An aspartate near the end of a helix, offering both a carboxylate and exposed backbone, lies at the heart of this site on a bacterial DNA-binding transcriptional regulator of the ArsR family. The binder is a nanobody, numbered sequentially along its chain. All structures and outcomes described here are computed predictions, plausible but untested by experiment.

Target sequence: MSAEKYKDSAAVFRAFSDVKRIHIIGMLRRGERCACEILAELEISQPTLSHHMKILCDSGIVLPRKEGKWTHYSISPEGVRHAGNLLKELTDKDA

Starting nanobody: EVQLVESGGGLVQAGGSLRLSCVASGISISGKTMAWYRQPPGNERDWVATITLVMTHYADSVKGRFTVSRDNAKNTLYLQMNSLEPEDTATYYCWDEDRDIWGQGTLVTVSS

The two are predicted to dock like this:
Amino acid sequence: MSAEKYKDSAAVFRAFSDVKRIHIIGMLRRGERCACEILAELEISQPTLSHHMKILCDSGIVLPRKEGKWTHYSISPEGVRHAGNLLKELTDKDA
Amino acid sequence: EVQLVESGGGLVQAGGSLRLSCVASGISISGKTMAWYRQPPGNERDWVATITLVMTHYADSVKGRFTVSRDNAKNTLYLQMNSLEPEDTATYYCWDEDRDIWGQGTLVTVSS
Repeated sequence: MSAEKYKDSAAVFRAFSDVKRIHIIGMLRRGERCACEILAELEISQPTLSHHMKILCDSGIVLPRKEGKWTHYSISPEGVRHAGNLLKELTDKDA
Repeated sequence: EVQLVESGGGLVQAGGSLRLSCVASGISISGKTMAWYRQPPGNERDWVATITLVMTHYADSVKGRFTVSRDNAKNTLYLQMNSLEPEDTATYYCWDEDRDIWGQGTLVTVSS
């Protein structure tokens, strides 16, 4: 496995390695949410939210959609499937 | 100063191809979530494609015809547009998710 693949793999699972990010993912399970709604519920600063959303988007788990002044976020089914497949691939004793 | 500059737009006949470029300065685009949007004349800006560290995503209307990619050495995001249709006529913008920064746009006109 190349160093690039290791880095990419780590970035995928970083999405799930923080309590706030898991909370955000939970909020998105019911549908797309604007950054304003996420800020209000988590009671965190905008720079802190921006940090978490960058990690979630870079991982492929969350897809951003810019509309007007607000970014809206949704769970990417393709990203979730990729992460699940990656977990199996990385832990498969036959690999 | 962080800037995104699109280029490569122009007039093309239906069925043709164009490649758009978005050159970034002041930031590295390596591994970042970035996207292409387009604004048809008189309409709202619509999402086209997103590239992340690990994958790409496309709007249904362009899937199979458009490809987003990047060249980290040139710090440039690309949109390859094939099988262009008149409905693809729009100003195309690149967007950096992290900093919420847009380019100024490049016009694509597809004639029938």

That aspartate is the target's Asp58, and the nanobody meets it with CDR1 and CDR2. Each candidate carries one mutation and is compared with the working design, the best so far.

The first candidate changes leucine 53 to tryptophan in CDR2, where the leucine rests against the target's Asp8. Predicted binding persists essentially unchanged. The indole hydrogen-bonds to Asp8 and lies against the target's Ala11 and Asp58, and the main chain bonds to that of Asp58. The nanobody's Thr33 loses its bond to the target's Cys57 backbone, so gains and losses may cancel.

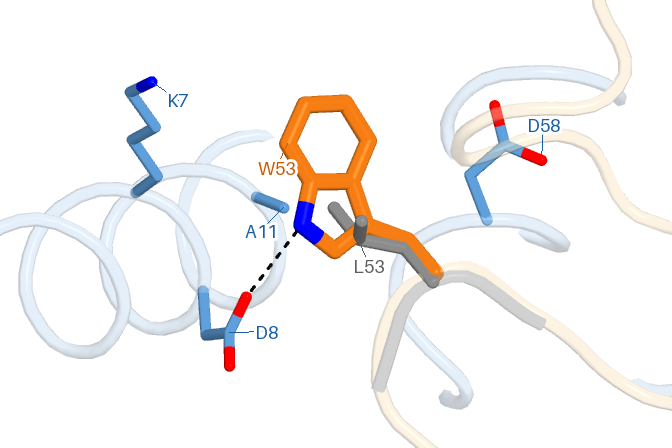
Leucine 53 (gray) to tryptophan (orange), with the target's Lys7, Asp8, Ala11 and Asp58 in blue. The close-ups each come from a single predicted structure, whose polar contacts are dashed; the text follows the consensus of the predictions, so the two can differ.

Threonine 33 to methionine alters a CDR1 residue that touches the target's Cys57 and Pro64 and hydrogen-bonds to Asp58 and the Cys57 backbone. This candidate is predicted to be a far weaker binder. No reliable pose emerges, perhaps because methionine lacks both the hydroxyl and the compact, branched shape.

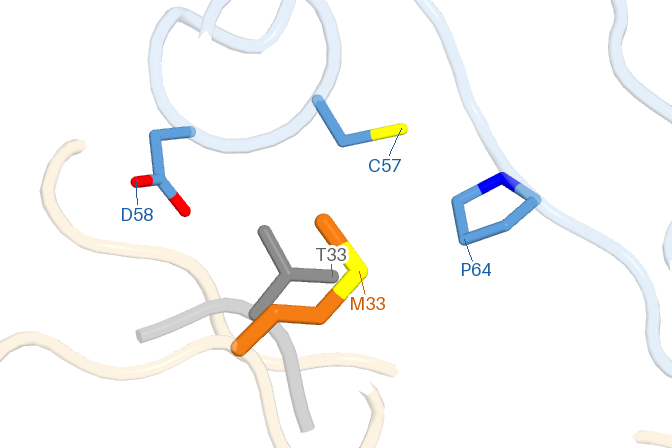
Threonine 33 to methionine, near the target's Cys57, Asp58 and Pro64.

Aspartate 98 to asparagine neutralizes a CDR3 residue lying against the target's Lys54. The candidate is expected to bind about as tightly as the working design. Asparagine makes no lasting contact, and Thr33 loses backbone bonds while CDR2 gains contacts with the target's Cys57, Ser59 and Ser76. The charge seems dispensable here.

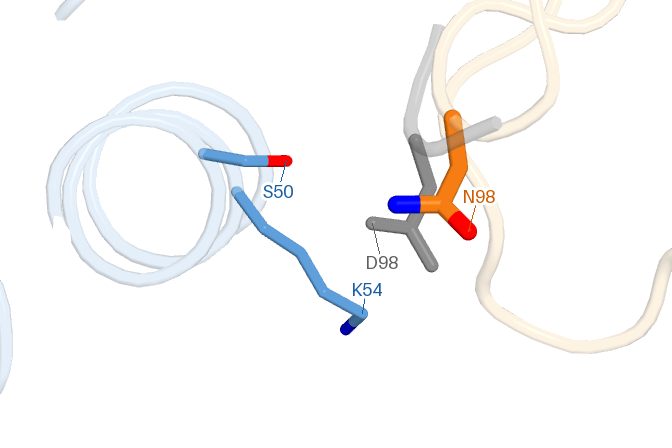
Aspartate 98 to asparagine, with the target's Ser50 and Lys54.

Threonine 50 to tyrosine enlarges a CDR2 residue that meets the target's Leu63. Its predicted binding underperforms the working design. The complex has no dependable arrangement, and the ring may be too large for the space against this strand.

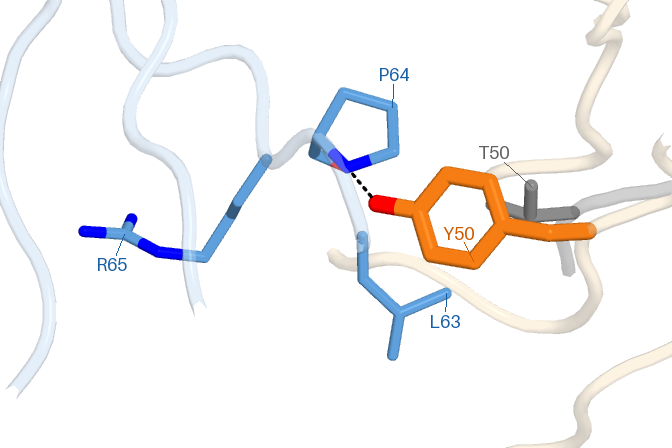
Threonine 50 to tyrosine, beside the target's Leu63, Pro64 and Arg65.

Threonine 52 to lysine replaces a CDR2 side chain nestled against the target's Asp58. Computed binding deteriorates sharply. The nanobody finds no convincing placement. Although lysine complements aspartate in charge, it is likely too long for so close an approach.

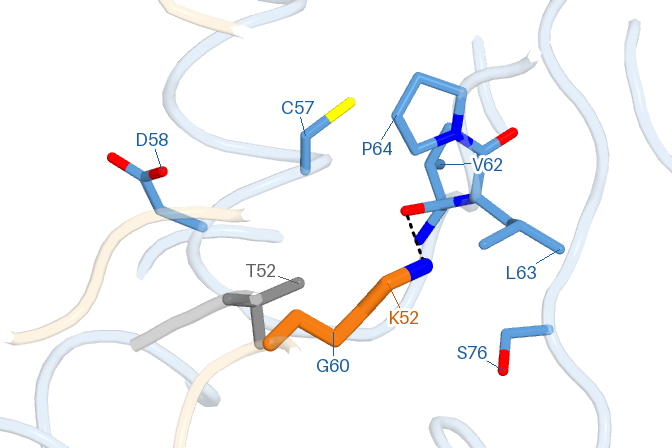
Threonine 52 to lysine, among the target's Cys57, Asp58, Gly60, Leu63 and Pro64.

Threonine 33 to serine removes a methyl group from the residue that bonds to the target's Asp58 and touches Cys57 and Pro64. The result is expected to be a much weaker binder, and its pose is uncertain. A hydroxyl alone appears insufficient: threonine's methyl may both fill space and orient the hydroxyl.

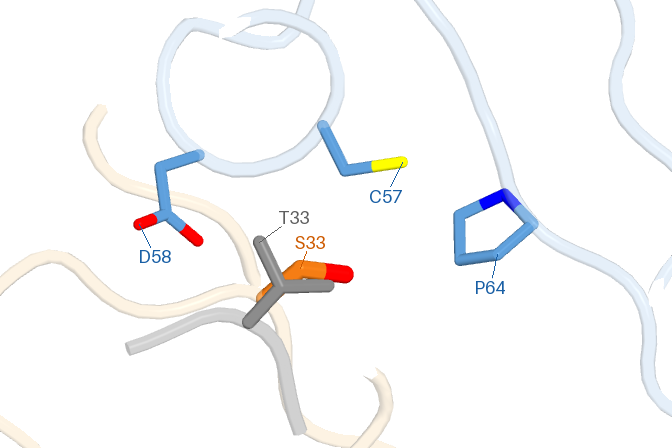
Threonine 33 to serine, with the target's Cys57, Asp58 and Pro64.

Aspartate 100 to serine changes a CDR3 residue that lies along the target's Lys66 and forms a salt bridge with it. This candidate is predicted to hold the target about as tightly as the working design. Serine hydrogen-bonds to the same lysine, which apparently compensates for the lost ion pair.

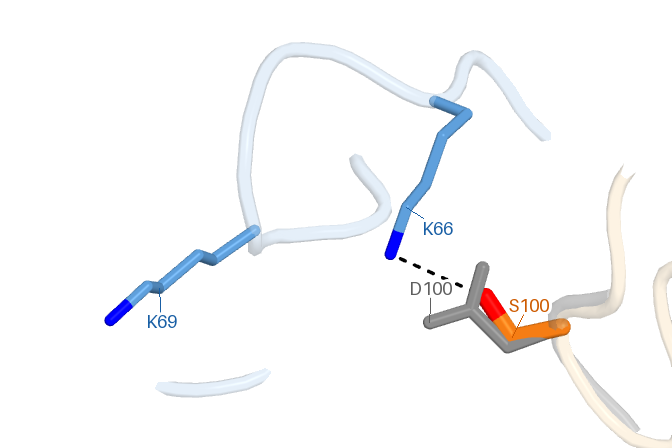
Aspartate 100 to serine, near the target's Lys66 and Lys69.

Aspartate 100 to asparagine exchanges that same partner of Lys66 for its amide. Modelled binding falls short of the working design. Asparagine still touches and hydrogen-bonds to the lysine, so these contacts do not explain the difference from serine. Farther away, Thr33 loses backbone bonds to the target's Cys57 and Asp58, while the nanobody's Thr52 gains one to Asp58.

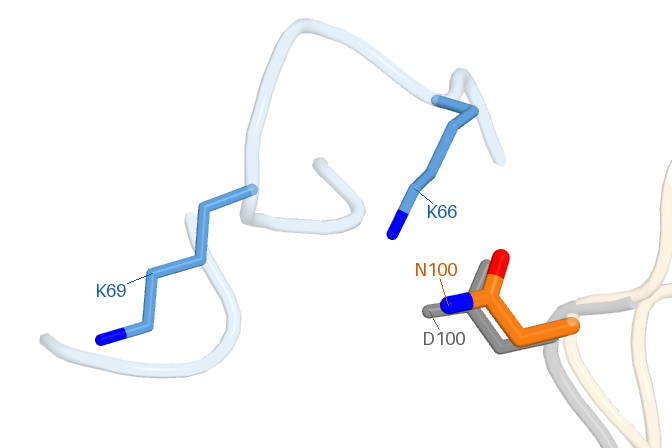
Aspartate 100 to asparagine, near the target's Lys66 and Lys69.

Histidine 57 to valine alters a CDR2 residue resting on the target's Leu63. Binding is predicted to improve, and this candidate becomes the working design. Valine keeps the Leu63 contact, and a nonpolar side chain plausibly suits that leucine better than a polar imidazole. The nanobody's Thr52 and Val54 now reach the target's Cys57 and Ser59, although Trp47 leaves Leu63 and Thr33 loses its bond to Cys57.

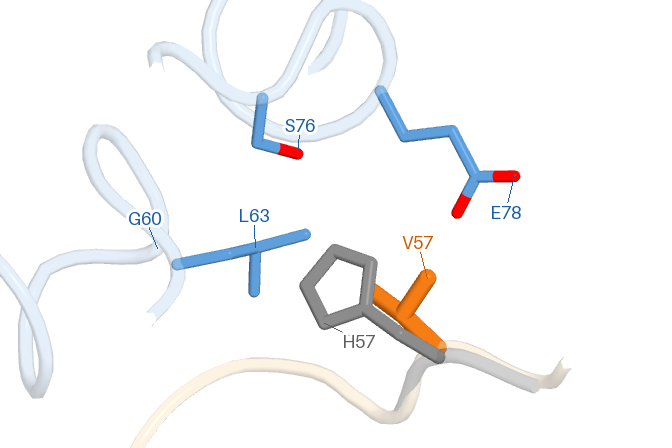
Histidine 57 to valine, with the target's Gly60, Leu63, Ser76 and Glu78.

Leucine 53 to lysine is made on this new background, where the leucine touches the target's Ala11 and Asp58. The candidate is a stronger binder in prediction and is carried forward. Lysine keeps both contacts, forms salt bridges with the target's Glu4 and Asp8, and bonds to Asp58 backbone to backbone. A slender chain with a polar tip seems to suit this acidic patch.

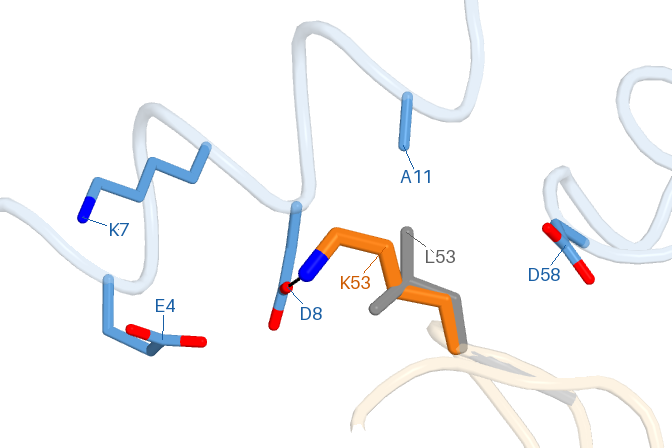
Leucine 53 to lysine, with the target's Glu4, Lys7, Asp8, Ala11 and Asp58.

Glycine 31 to valine adds a side chain where CDR1 only grazes the target's Asp58. The candidate is predicted to bind less tightly than the working design. Valine gains nothing at the interface, and the nanobody's Thr33 and Lys53 lose bonds to the Asp58 backbone. The loop may need a conformation that glycine adopts more easily.

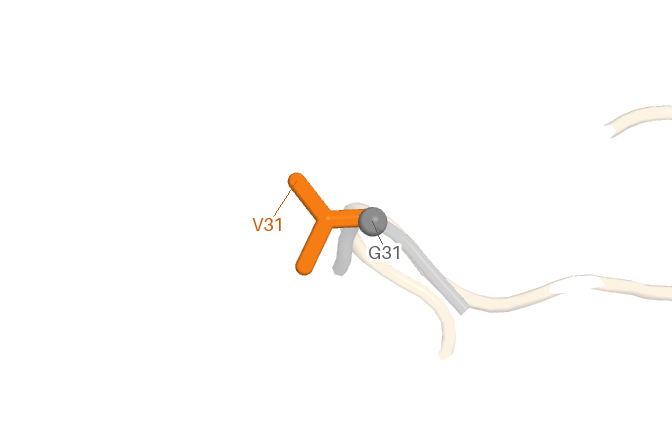
Glycine 31 to valine, with no target residue close enough to be drawn.

Aspartate 100 to glycine removes the side chain paired with the target's Lys66. Predicted binding trails the working design. Glycine has no stable contact with the target, and the nanobody's Met55 loses touch with the target's His82. Unlike serine, glycine offers the lysine no substitute partner, and it may also loosen CDR3.

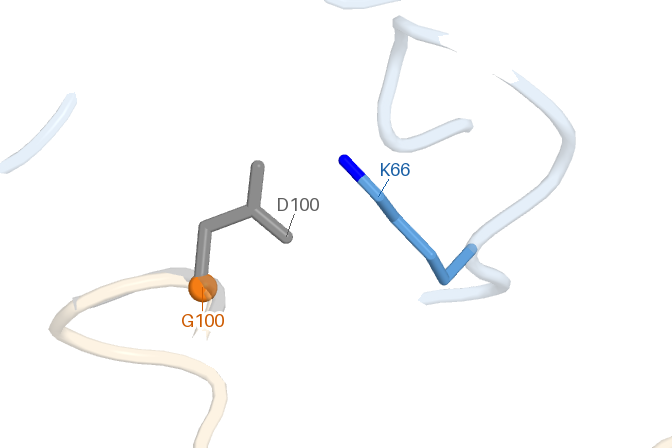
Aspartate 100 to glycine, beside the target's Lys66.

Threonine 33 to glutamine lengthens the residue that bonds to the target's Asp58 and sits against Cys57 and Pro64. Binding is expected to suffer badly, and no trustworthy pose is found. Together with methionine and serine, this suggests that the position needs threonine's particular combination of shape and hydroxyl.

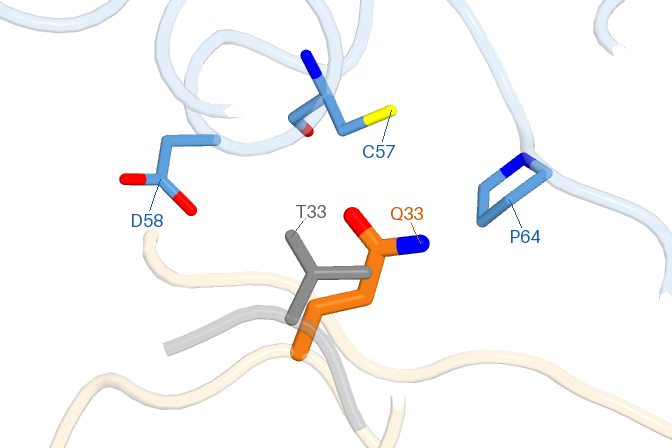
Threonine 33 to glutamine, with the target's Cys57, Asp58 and Pro64.

Lysine 53 to glutamine neutralizes the residue that pairs with the target's Glu4 and Asp8 and touches Ala11 and Asp58. This candidate is a stronger predicted binder and becomes the working design. Glutamine trades the salt bridges for a hydrogen bond to Asp8 and keeps the other contacts. Positive charge therefore seems unnecessary. Tryptophan makes similar contacts without benefit, so a slim, flexible hydrogen-bond donor may be what counts, though the contacts do not explain glutamine's edge over lysine.

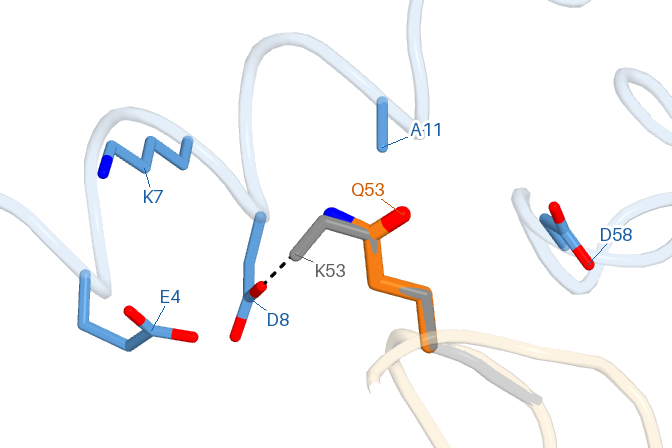
Lysine 53 to glutamine, with the target's Glu4, Lys7, Asp8, Ala11 and Asp58.

Valine 57 to phenylalanine places a ring where the valine meets the target's Leu63. The candidate is expected to bind about as tightly as the working design, and valine stays. The ring spreads over the target's Gly60, Leu63, Ser76 and Glu78, while the nanobody's Met55 loses Gly60. Nonpolar character seems to matter more here than size.

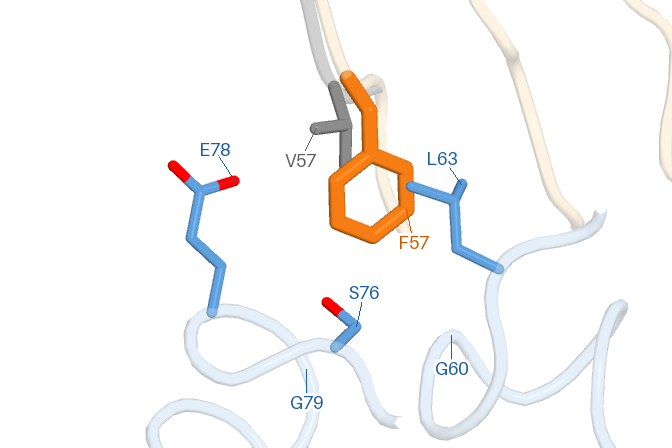
Valine 57 to phenylalanine, with the target's Gly60, Leu63, Ser76, Glu78 and Gly79.

Threonine 50 to aspartate puts a charge on a residue that now only brushes the target's Leu63 and Pro64. Computed binding falls far below the working design, with no settled pose. Burying a carboxylate beside these nonpolar residues is likely costly. With the tyrosine result, this points to a small, uncharged side chain.

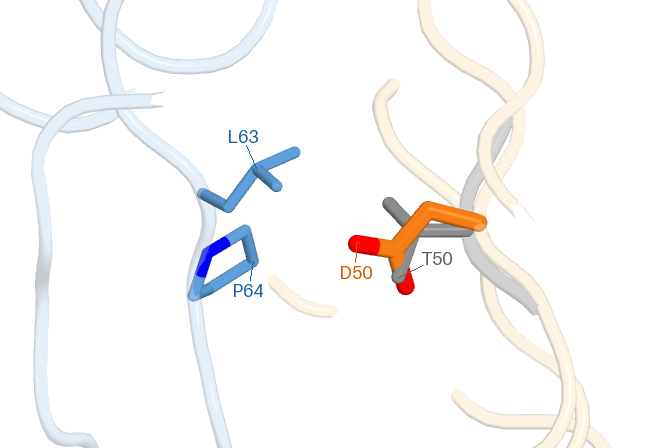
Threonine 50 to aspartate, laid onto the earlier design's pose, beside the target's Leu63 and Pro64.

Glutamate 97 to tyrosine changes a CDR3 residue that leans on the target's Pro64. Modelled binding improves, and the mutation is kept. The ring lies against the target's Lys54, Cys57, Pro64 and Tyr73 and hydrogen-bonds to Tyr73, likely covering this largely nonpolar surface better than a carboxylate can. Thr33 gives up its Cys57 contacts, while the nanobody's Thr52 bonds to the Asp58 backbone and its Lys63 pairs with the target's Glu78.

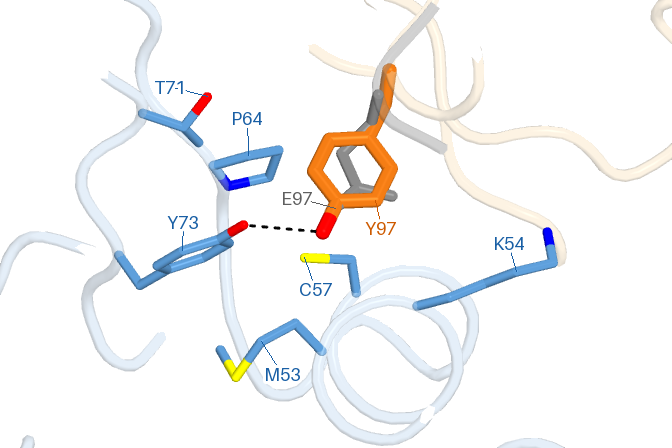
Glutamate 97 to tyrosine, with the target's Met53, Lys54, Cys57, Pro64, Thr71 and Tyr73.

This candidate is the best overall. It carries Gln53, Val57 and Tyr97, has a confidently modelled interface, and is predicted to bind far better than the starting nanobody.

Final nanobody: EVQLVESGGGLVQAGGSLRLSCVASGISISGKTMAWYRQPPGNERDWVATITQVMTVYADSVKGRFTVSRDNAKNTLYLQMNSLEPEDTATYYCWDYDRDIWGQGTLVTVSS

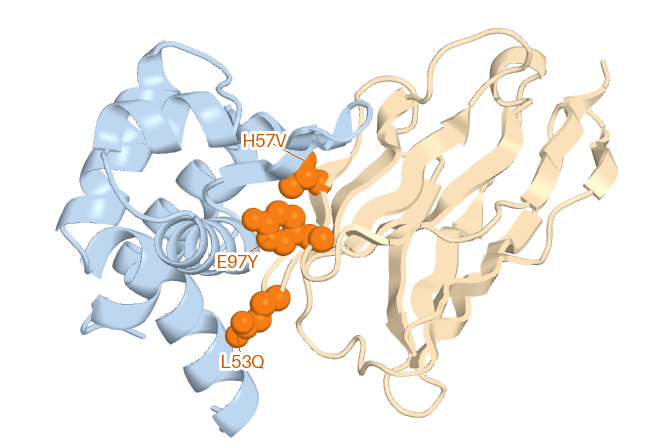
The final complex, with the target pale blue, the nanobody pale orange and the side chains that differ from the start as orange spheres.

The predictions favor a binder that fits closely around the target's Asp58, with Thr33 bonding to its side chain and Thr52 and the main chain of residue 53 bonding to its backbone. At binder position 53 they favor a slim polar side chain that reaches the target's Asp8, with glutamine the best tried. The target's Leu63 calls for a nonpolar partner at position 57, where valine suffices, and a small neutral one at 50. Tyrosine at 97 suits the surface between the target's Cys57, Pro64 and Tyr73. The target's Lys66, flanked by the binder's Tyr37, Trp95 and Trp102, is served by aspartate or serine at 100.

The changes to avoid, on these predictions, are replacing Thr33, even with serine, lengthening residue 52 to lysine, putting bulk or negative charge at 50, valine in place of Gly31, and asparagine or glycine at 100. Neither an opposite charge nor a broader contact surface guarantees better predicted binding to this target.